# Designing a minibinder for a thioredoxin-dependent peroxiredoxin

The target is a thioredoxin-dependent peroxiredoxin from a Nitrospinota bacterium.

Target sequence: MKTKAKPKAVAKKKAKSKPAPKTKAKPKPKAKTKSRPKGASPGAKAPDFRLRDGNGKMHRLASYQGKKVVLYFYPKDDTPGCTLEADEFNKENKKFEAKGAAVLGVSPDNEVSHKRFSENLDLRYSLLADPDGLVATQFGAYGEKTLYGMKFKSVFRTTFIIDEEGIIEKVFKKIQVEGHAKEVLKAL

Starting binder: NPPILSPEELEKEKEEYMREQRRKMDKAIRDLYKQGEIDDEQMKELEKQKEEMMKKIKKEFDNQ

Backbone model:
Amino acid sequence: MKTKAKPKAVAKKKAKSKPAPKTKAKPKPKAKTKSRPKGASPGAKAPDFRLRDGNGKMHRLASYQGKKVVLYFYPKDDTPGCTLEADEFNKENKKFEAKGAAVLGVSPDNEVSHKRFSENLDLRYSLLADPDGLVATQFGAYGEKTLYGMKFKSVFRTTFIIDEEGIIEKVFKKIQVEGHAKEVLKAL
Amino acid sequence: NPPILSPEELEKEKEEYMREQRRKMDKAIRDLYKQGEIDDEQMKELEKQKEEMMKKIKKEFDNQ
């Protein structure tokens, strides 16, 4: 096809290959291409939040003053990656506690889902429900992604170390799940 | 000076291109779901977006 290069080339070959306007949603070089909202950065005060865990208990960041908090955002309960991540944090939980840190996981799943997920893995830390993704958005861990022209919103797997005064010490992005809990533990 | 393709050869290339695009999008949707990046509802929405994109690609070919 003369438009062979279009794929590369339909993006370019003729007929049609060129007019960027046709694929306006994607190749717009305008400032609208934010795939990820600005979020909390090291040195900044972490956004406060009020979220319930799987047992209905309310958690506020302010209630953790005096302790470090490892706050990790994940996409979905009961998936292989999120199960591995939760299991690994659970295995290291006592070491986190020994360093004065509490582990909290956050996802859009509701309280019922979190309760089941936590019980199935015998988690010794809390999972918090963020069903609208609002807290994840405040932390910059939720936003629109595009893949092959298809658009969807998702959680960006992100982990924060928040100090005893509520200041973000470190942010982990582009996480490889396996080994991540130990990576975070070493950074405390 | 690339060879001029016969109508049958053009149709075959069109079919192969569309099949490959569908395959890539299908794999992407499955991988996202398997990794928990999207839920059941989002999967259905992406399937709809995929089908709309496939229809647009076909219309572009049919208008040539």

Every structure and outcome here reflects a computer's prediction of the interface, not a laboratory measurement.

## Around target Met150 and Phe152

Q: Binder Ile29 packs against target Met150, Lys50 grazes it, and Gln35 brushes target Thr79 and Arg157. Do I29V, Q35M and K50L improve predicted binding, or are they a liability?

A: They are a liability. Val29 and Leu50 both meet target Met150, but the binder shifts and its Lys24 leaves target Tyr148, possibly outweighing the added packing.

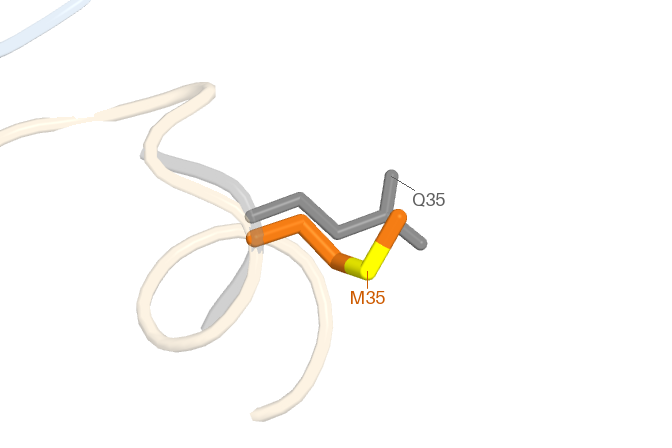
Q35M, with no target residue near enough to draw; close-ups show old side chains gray, new ones orange and target residues blue. Throughout, dashed lines are the polar contacts of just the one model drawn; only those that persist from model to model count as bonds in the text.

Q: Binder Leu32 rests on target Leu147 and Phe152, Lys34 grazes target Thr79 and Pro80, and Gln64 has no steady contact. For predicted binding, is L32N with K34H and Q64E an upgrade or a downgrade?

A: A large downgrade. His34 makes a backbone hydrogen bond with target Gly81, but Asn32 loses target Phe152. A polar amide probably suits this oily patch poorly.

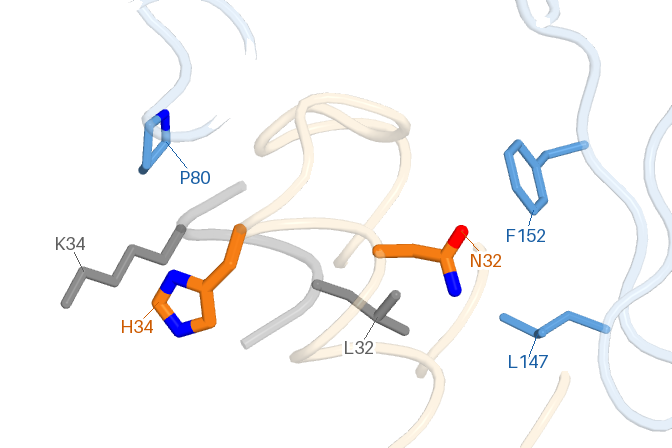
L32N and K34H beside target Pro80, Leu147 and Phe152.

Q: Binder Asp39 lies against target Lys76, and Lys50 skims target Met150. Do D39H and K50D leave the target bound more firmly in the model than the parent sequence does?

A: No, far less firmly. No reliable placement emerges. Removing a negative charge beside the target's lysine, or adding one near its methionine, could be responsible.

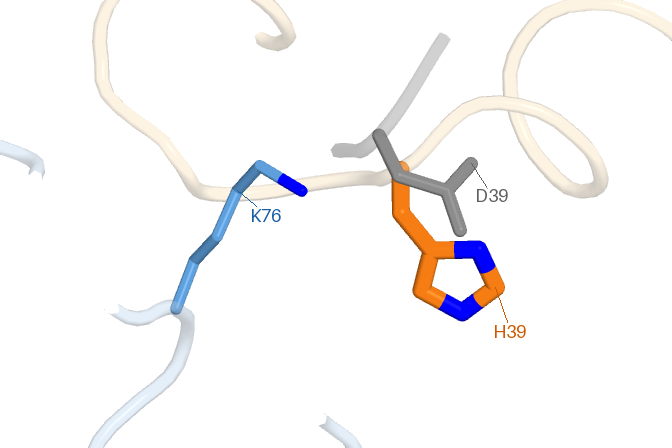
D39H beside target Lys76.

Q: Binder Glu60 and Phe61, late in helix 2, have no steady target contact. Is predicted binding preserved with E60Q and F61H?

A: Yes, essentially preserved. Neither new residue engages the target, which may explain the tolerance. The starting binder remains the parent sequence.

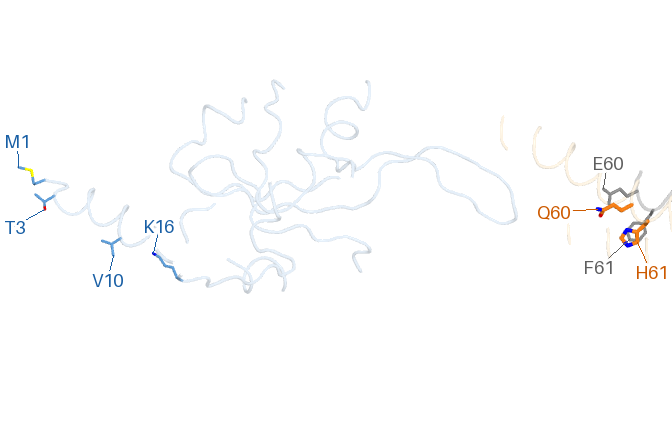
F61H and E60Q with target Met1, Thr3, Val10 and Lys16.

Q: In helix 2, binder Leu46 meets target Phe152 and Met53 meets target Gly149; Ile4, in a loop, makes no lasting contact. Do I4N, L46V and M53I help or hurt predicted binding?

A: They help, and all three enter the parent sequence. Val46 keeps target Phe152, while Ile53 covers both target Gly149 and Met150. Compact branched side chains may fit more snugly, though this step isolates no single replacement.

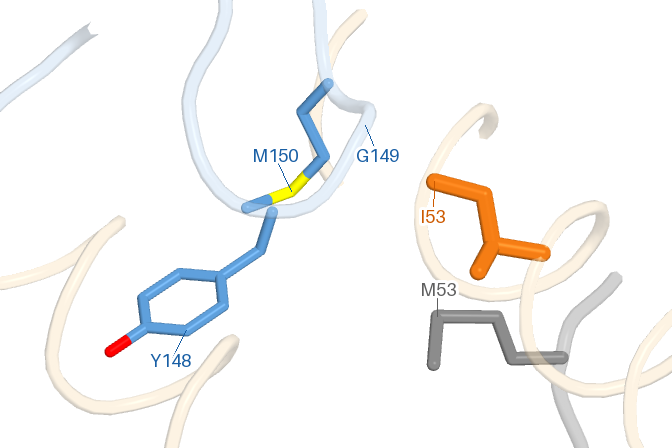
M53I beside target Tyr148, Gly149 and Met150.

## The connecting loop and its neighbors

Q: Binder Glu37 forms a salt bridge with target Lys145, hydrogen-bonds to target Ser154 and touches target Pro75. Binder Met25 packs against target Tyr148 and Met150, and Gln42 bonds to the backbone of target Lys153. Are M25Q, E37S and Q42F a predicted upgrade or downgrade?

A: A large downgrade, with no dependable binding position. Serine cannot form the salt bridge, phenylalanine's ring cannot make the hydrogen bond, and glutamine is less oily than methionine, so the losses may compound.

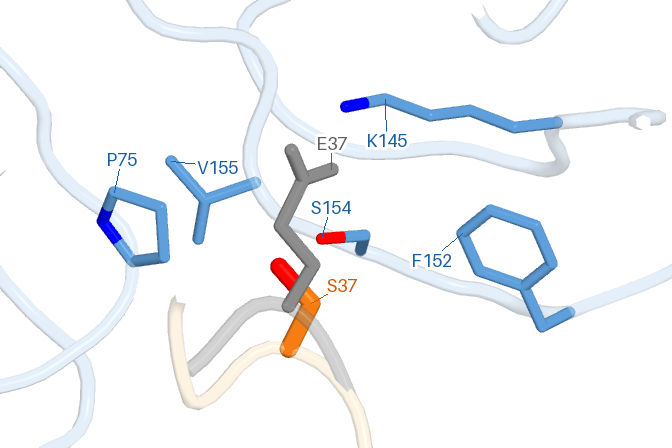
E37S, laid onto the earlier design's pose, near target Lys145, Phe152 and Ser154.

Q: Binder Ala28 sits against target Leu147 and Tyr148, Glu37 pairs with target Lys145, and Phe61 has no steady partner. Do A28S, E37K and F61N give firmer predicted binding?

A: No, much weaker, and the binder's placement is uncertain. Lys37 would likely repel target Lys145, while Ser28 brings a hydroxyl to a largely nonpolar spot.

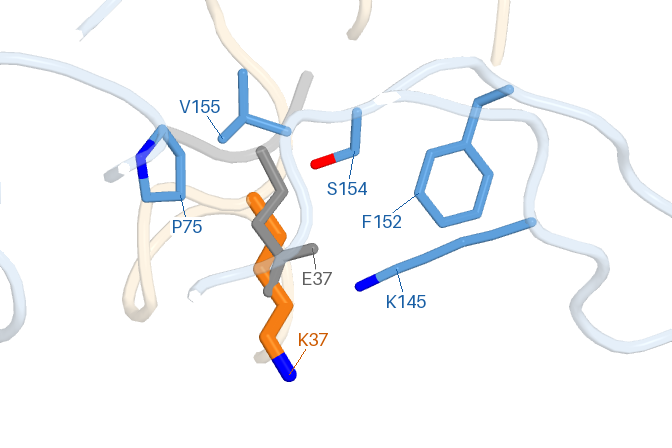
E37K near target Pro75, Lys145 and Ser154.

Q: Binder Val46 touches target Phe152, while Leu10 has no regular contact. Is predicted binding preserved with L10M and V46A?

A: No, it is sharply reduced. Met10 stays uninvolved and Ala46 still reaches target Phe152, but a lone methyl group probably fills the space too sparsely.

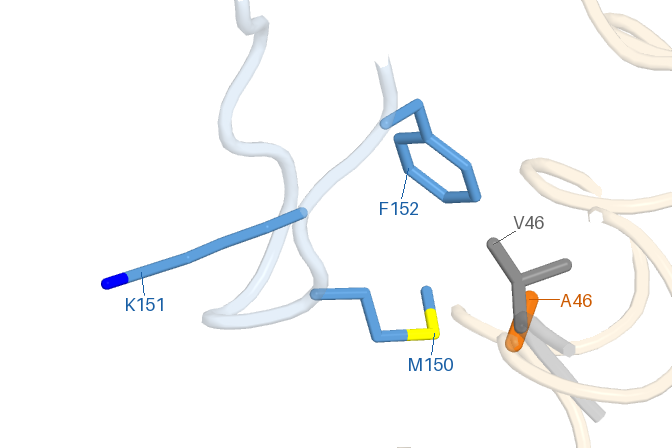
V46A beside target Met150, Lys151 and Phe152.

## Near target Pro80 and Lys145

Q: Binder Gln35, at the end of helix 1, only brushes the target around Pro80, and Pro3 has no steady contact. Do P3S and Q35E improve predicted binding, or are they a liability?

A: They improve it, and both are carried forward. Glu35 packs against target Pro80 and hydrogen-bonds to the backbone of target Gly81, although binder Leu32 leaves target Leu147. A carboxylate is a good acceptor for a backbone NH, which plausibly explains the gain; Ser3 remains uninvolved.

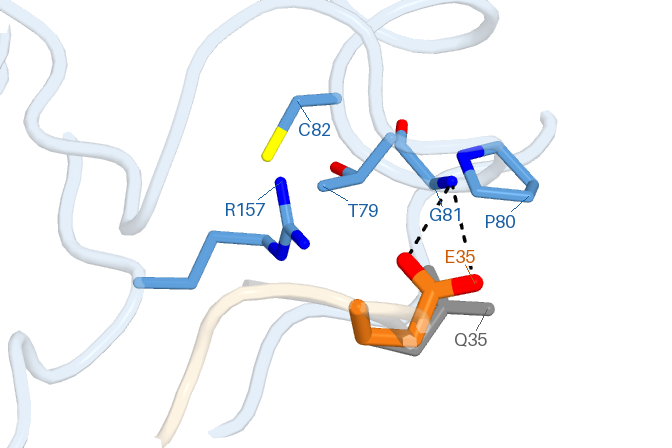
Q35E near target Pro80, Gly81 and Cys82.

Q: Binder Glu37 engages target Pro75, Lys145 and Ser154, while Glu60 has no partner. For predicted binding, are E37W and E60D an upgrade or a downgrade?

A: A downgrade. Trp37 retains target Pro75 and the backbone bond to target Ser154, but loses the salt bridge and the other hydrogen bond. Bulk apparently cannot substitute for the acid.

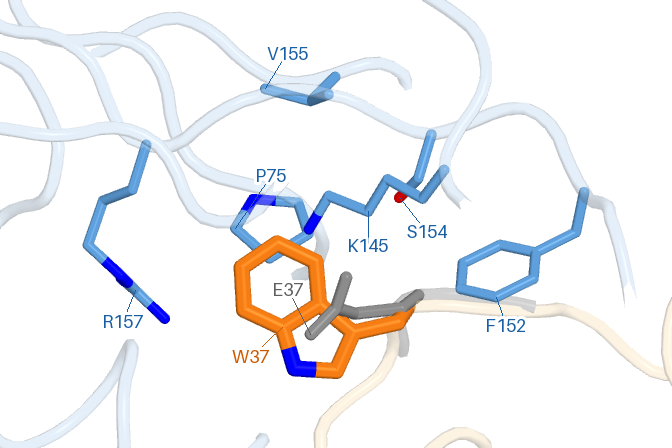
E37W near target Pro75, Lys145 and Ser154.

Q: Binder Met25 contacts target Tyr148 and Met150, Glu35 holds target Pro80 and Gly81, and Asp31 is free. With M25K, D31V and E35Y, is the target predicted to be held more firmly?

A: No, less firmly. Lys25 keeps both contacts and Val31 skims target Pro29. Tyr35 packs against target Lys28 and Pro80 but lacks the bond to target Gly81, a likely cost.

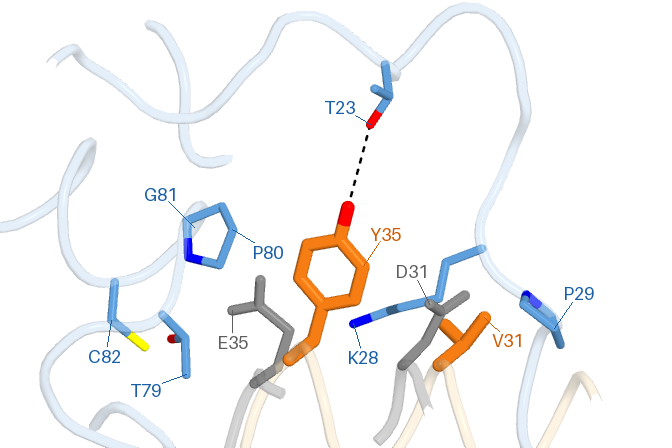
E35Y and D31V with target Lys28, Pro29, Pro80 and Gly81.

Q: Binder Met25 lies on target Tyr148 and Met150, Lys34 grazes target Thr79 and Pro80, and Glu37 grips target Lys145 and Ser154. Does predicted binding survive M25V, K34S and E37T?

A: It is greatly reduced. Val25 and Ser34 keep their predecessors' contacts, but Thr37 touches only target Phe152, and binder Glu35 slips off target Pro80. Losing the loop's polar bonds is the likeliest cause.

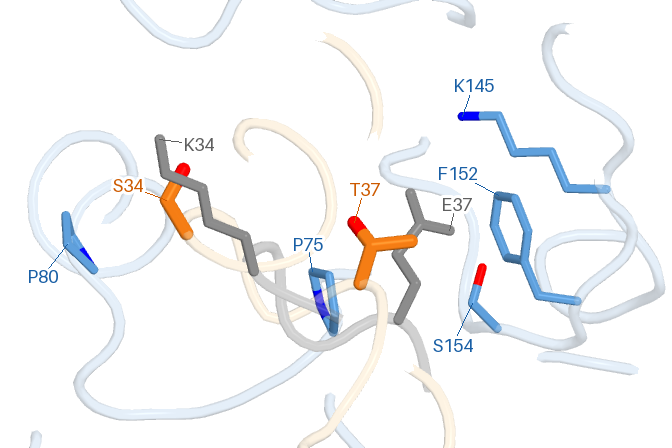
E37T and K34S with target Pro80, Lys145, Phe152 and Ser154.

Q: Starting from those same binder residues and contacts, do M25P, K34P and E37P help or hurt predicted binding?

A: They hurt greatly, leaving no trustworthy arrangement of the complex. Proline lacks a backbone NH, so it probably distorts helix 1, and at binder position 37 it also removes the charge.

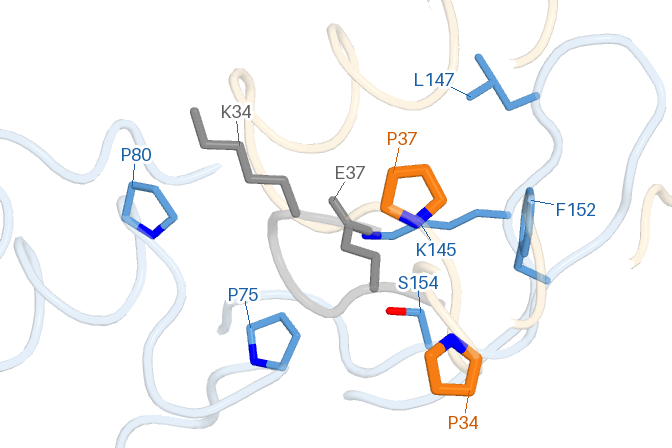
E37P and K34P with target Pro80, Lys145 and Ser154.

Q: Binder Lys34 skims target Thr79 and Pro80, Glu35 bonds to target Gly81, and Val46 meets target Phe152. Are K34I, E35N and V46A a predicted upgrade or downgrade?

A: A large downgrade. Ile34 and Asn35 merely graze the target, and binder Glu37 loses a hydrogen bond to target Ser154. Asparagine may be too short, and Ala46, though still touching target Phe152, may again be too small.

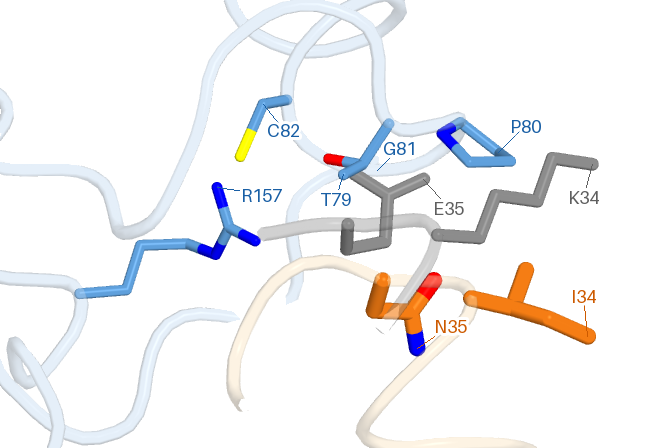
E35N and K34I near target Thr79, Pro80 and Gly81.

Q: Binder Ile29 contacts target Met150, Glu35 engages target Pro80 and Gly81, and Glu60 is free. Do I29V, E35Q and E60Q bind more firmly in the model than the parent sequence?

A: No, less firmly. Val29 keeps its contact, but Gln35 loses the bond to target Gly81. Glutamine matches glutamate in size, suggesting that charge matters, though the smaller Val29 may share the blame.

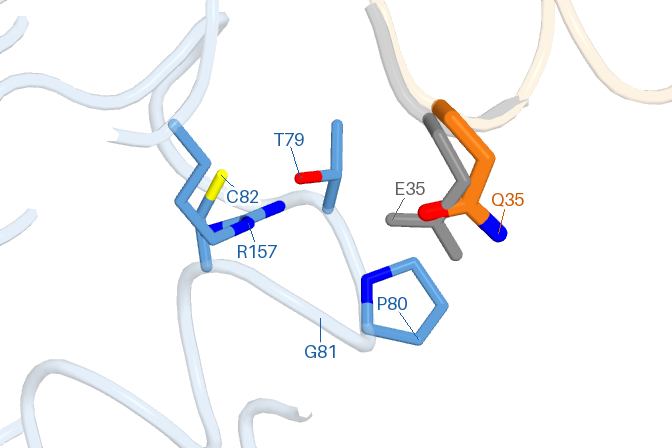
E35Q near target Pro80, Gly81 and Cys82.

## Helix 2 against the target's strand

Q: Binder Val46 rests on target Phe152, and Lys59 has no stable contact. Is predicted binding preserved with V46F and K59E?

A: No, it falls steeply. Phe46 spreads across target Met150, Lys151 and Phe152, and binder Glu35 gains a hydrogen bond to target Thr79. The added contacts do not explain the drop; perhaps the ring crowds the interface.

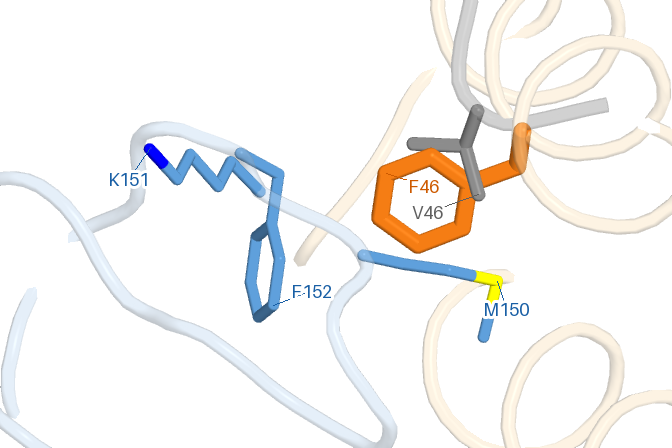
V46F beside target Met150, Lys151 and Phe152.

Q: Binder Gln49 packs against target Met150 and bonds to the backbone of target Lys151; Phe61 touches target Pro7, and Glu60 is free. Do Q49M, E60D and F61Y improve predicted binding, or are they a liability?

A: They are a liability. Met49 touches both of glutamine's partners but loses the hydrogen bond, and Tyr61 leaves target Pro7. Either loss could matter.

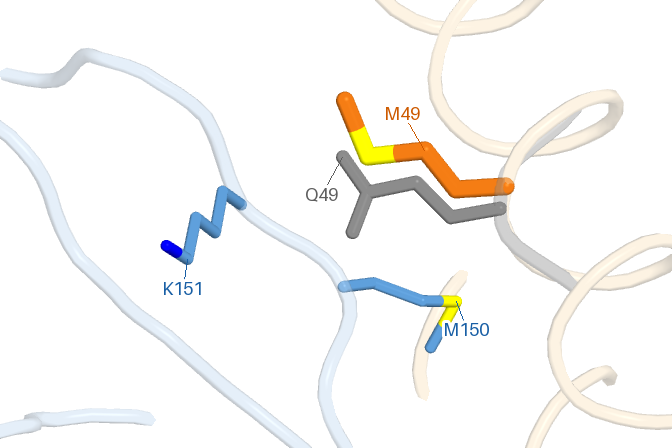
Q49M beside target Met150 and Lys151, with the old binder laid onto the new pose.

## What the target wants

The best design carries P3S, I4N, Q35E, L46V and M53I, and is predicted to bind far better than the starting binder.

Final binder: NPSNLSPEELEKEKEEYMREQRRKMDKAIRDLYKEGEIDDEQMKEVEKQKEEIMKKIKKEFDNQ

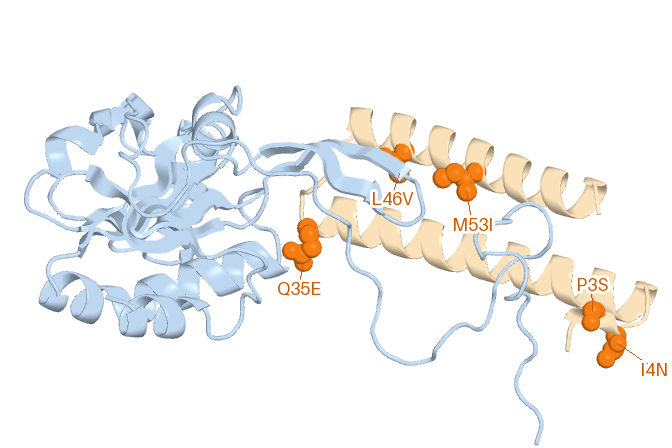
The final complex, with the target pale blue, the binder pale orange and side chains that differ from the start as orange spheres.

The predictions favor a nonpolar face against the target's Leu147 to Phe152 stretch, supplied by binder Met25, Ala28, Ile29, Leu32, Ile38, Val46 and Ile53. Binder position 46 appears to need a medium aliphatic side chain, since variants with alanine or phenylalanine fare much worse.

Around that face, they favor binder Glu37 for target Lys145 and Ser154, and binder Glu35 for target Pro80 and Gly81. Binder Gln42 and Gln49 add hydrogen bonds to the target's backbone at Lys153 and Lys151.

They disfavor replacing either glutamate, placing polar groups in the nonpolar face, putting proline in helix 1, and trading hydrogen bonds for bulk. Because every step combines replacements, these preferences for individual positions remain inferences.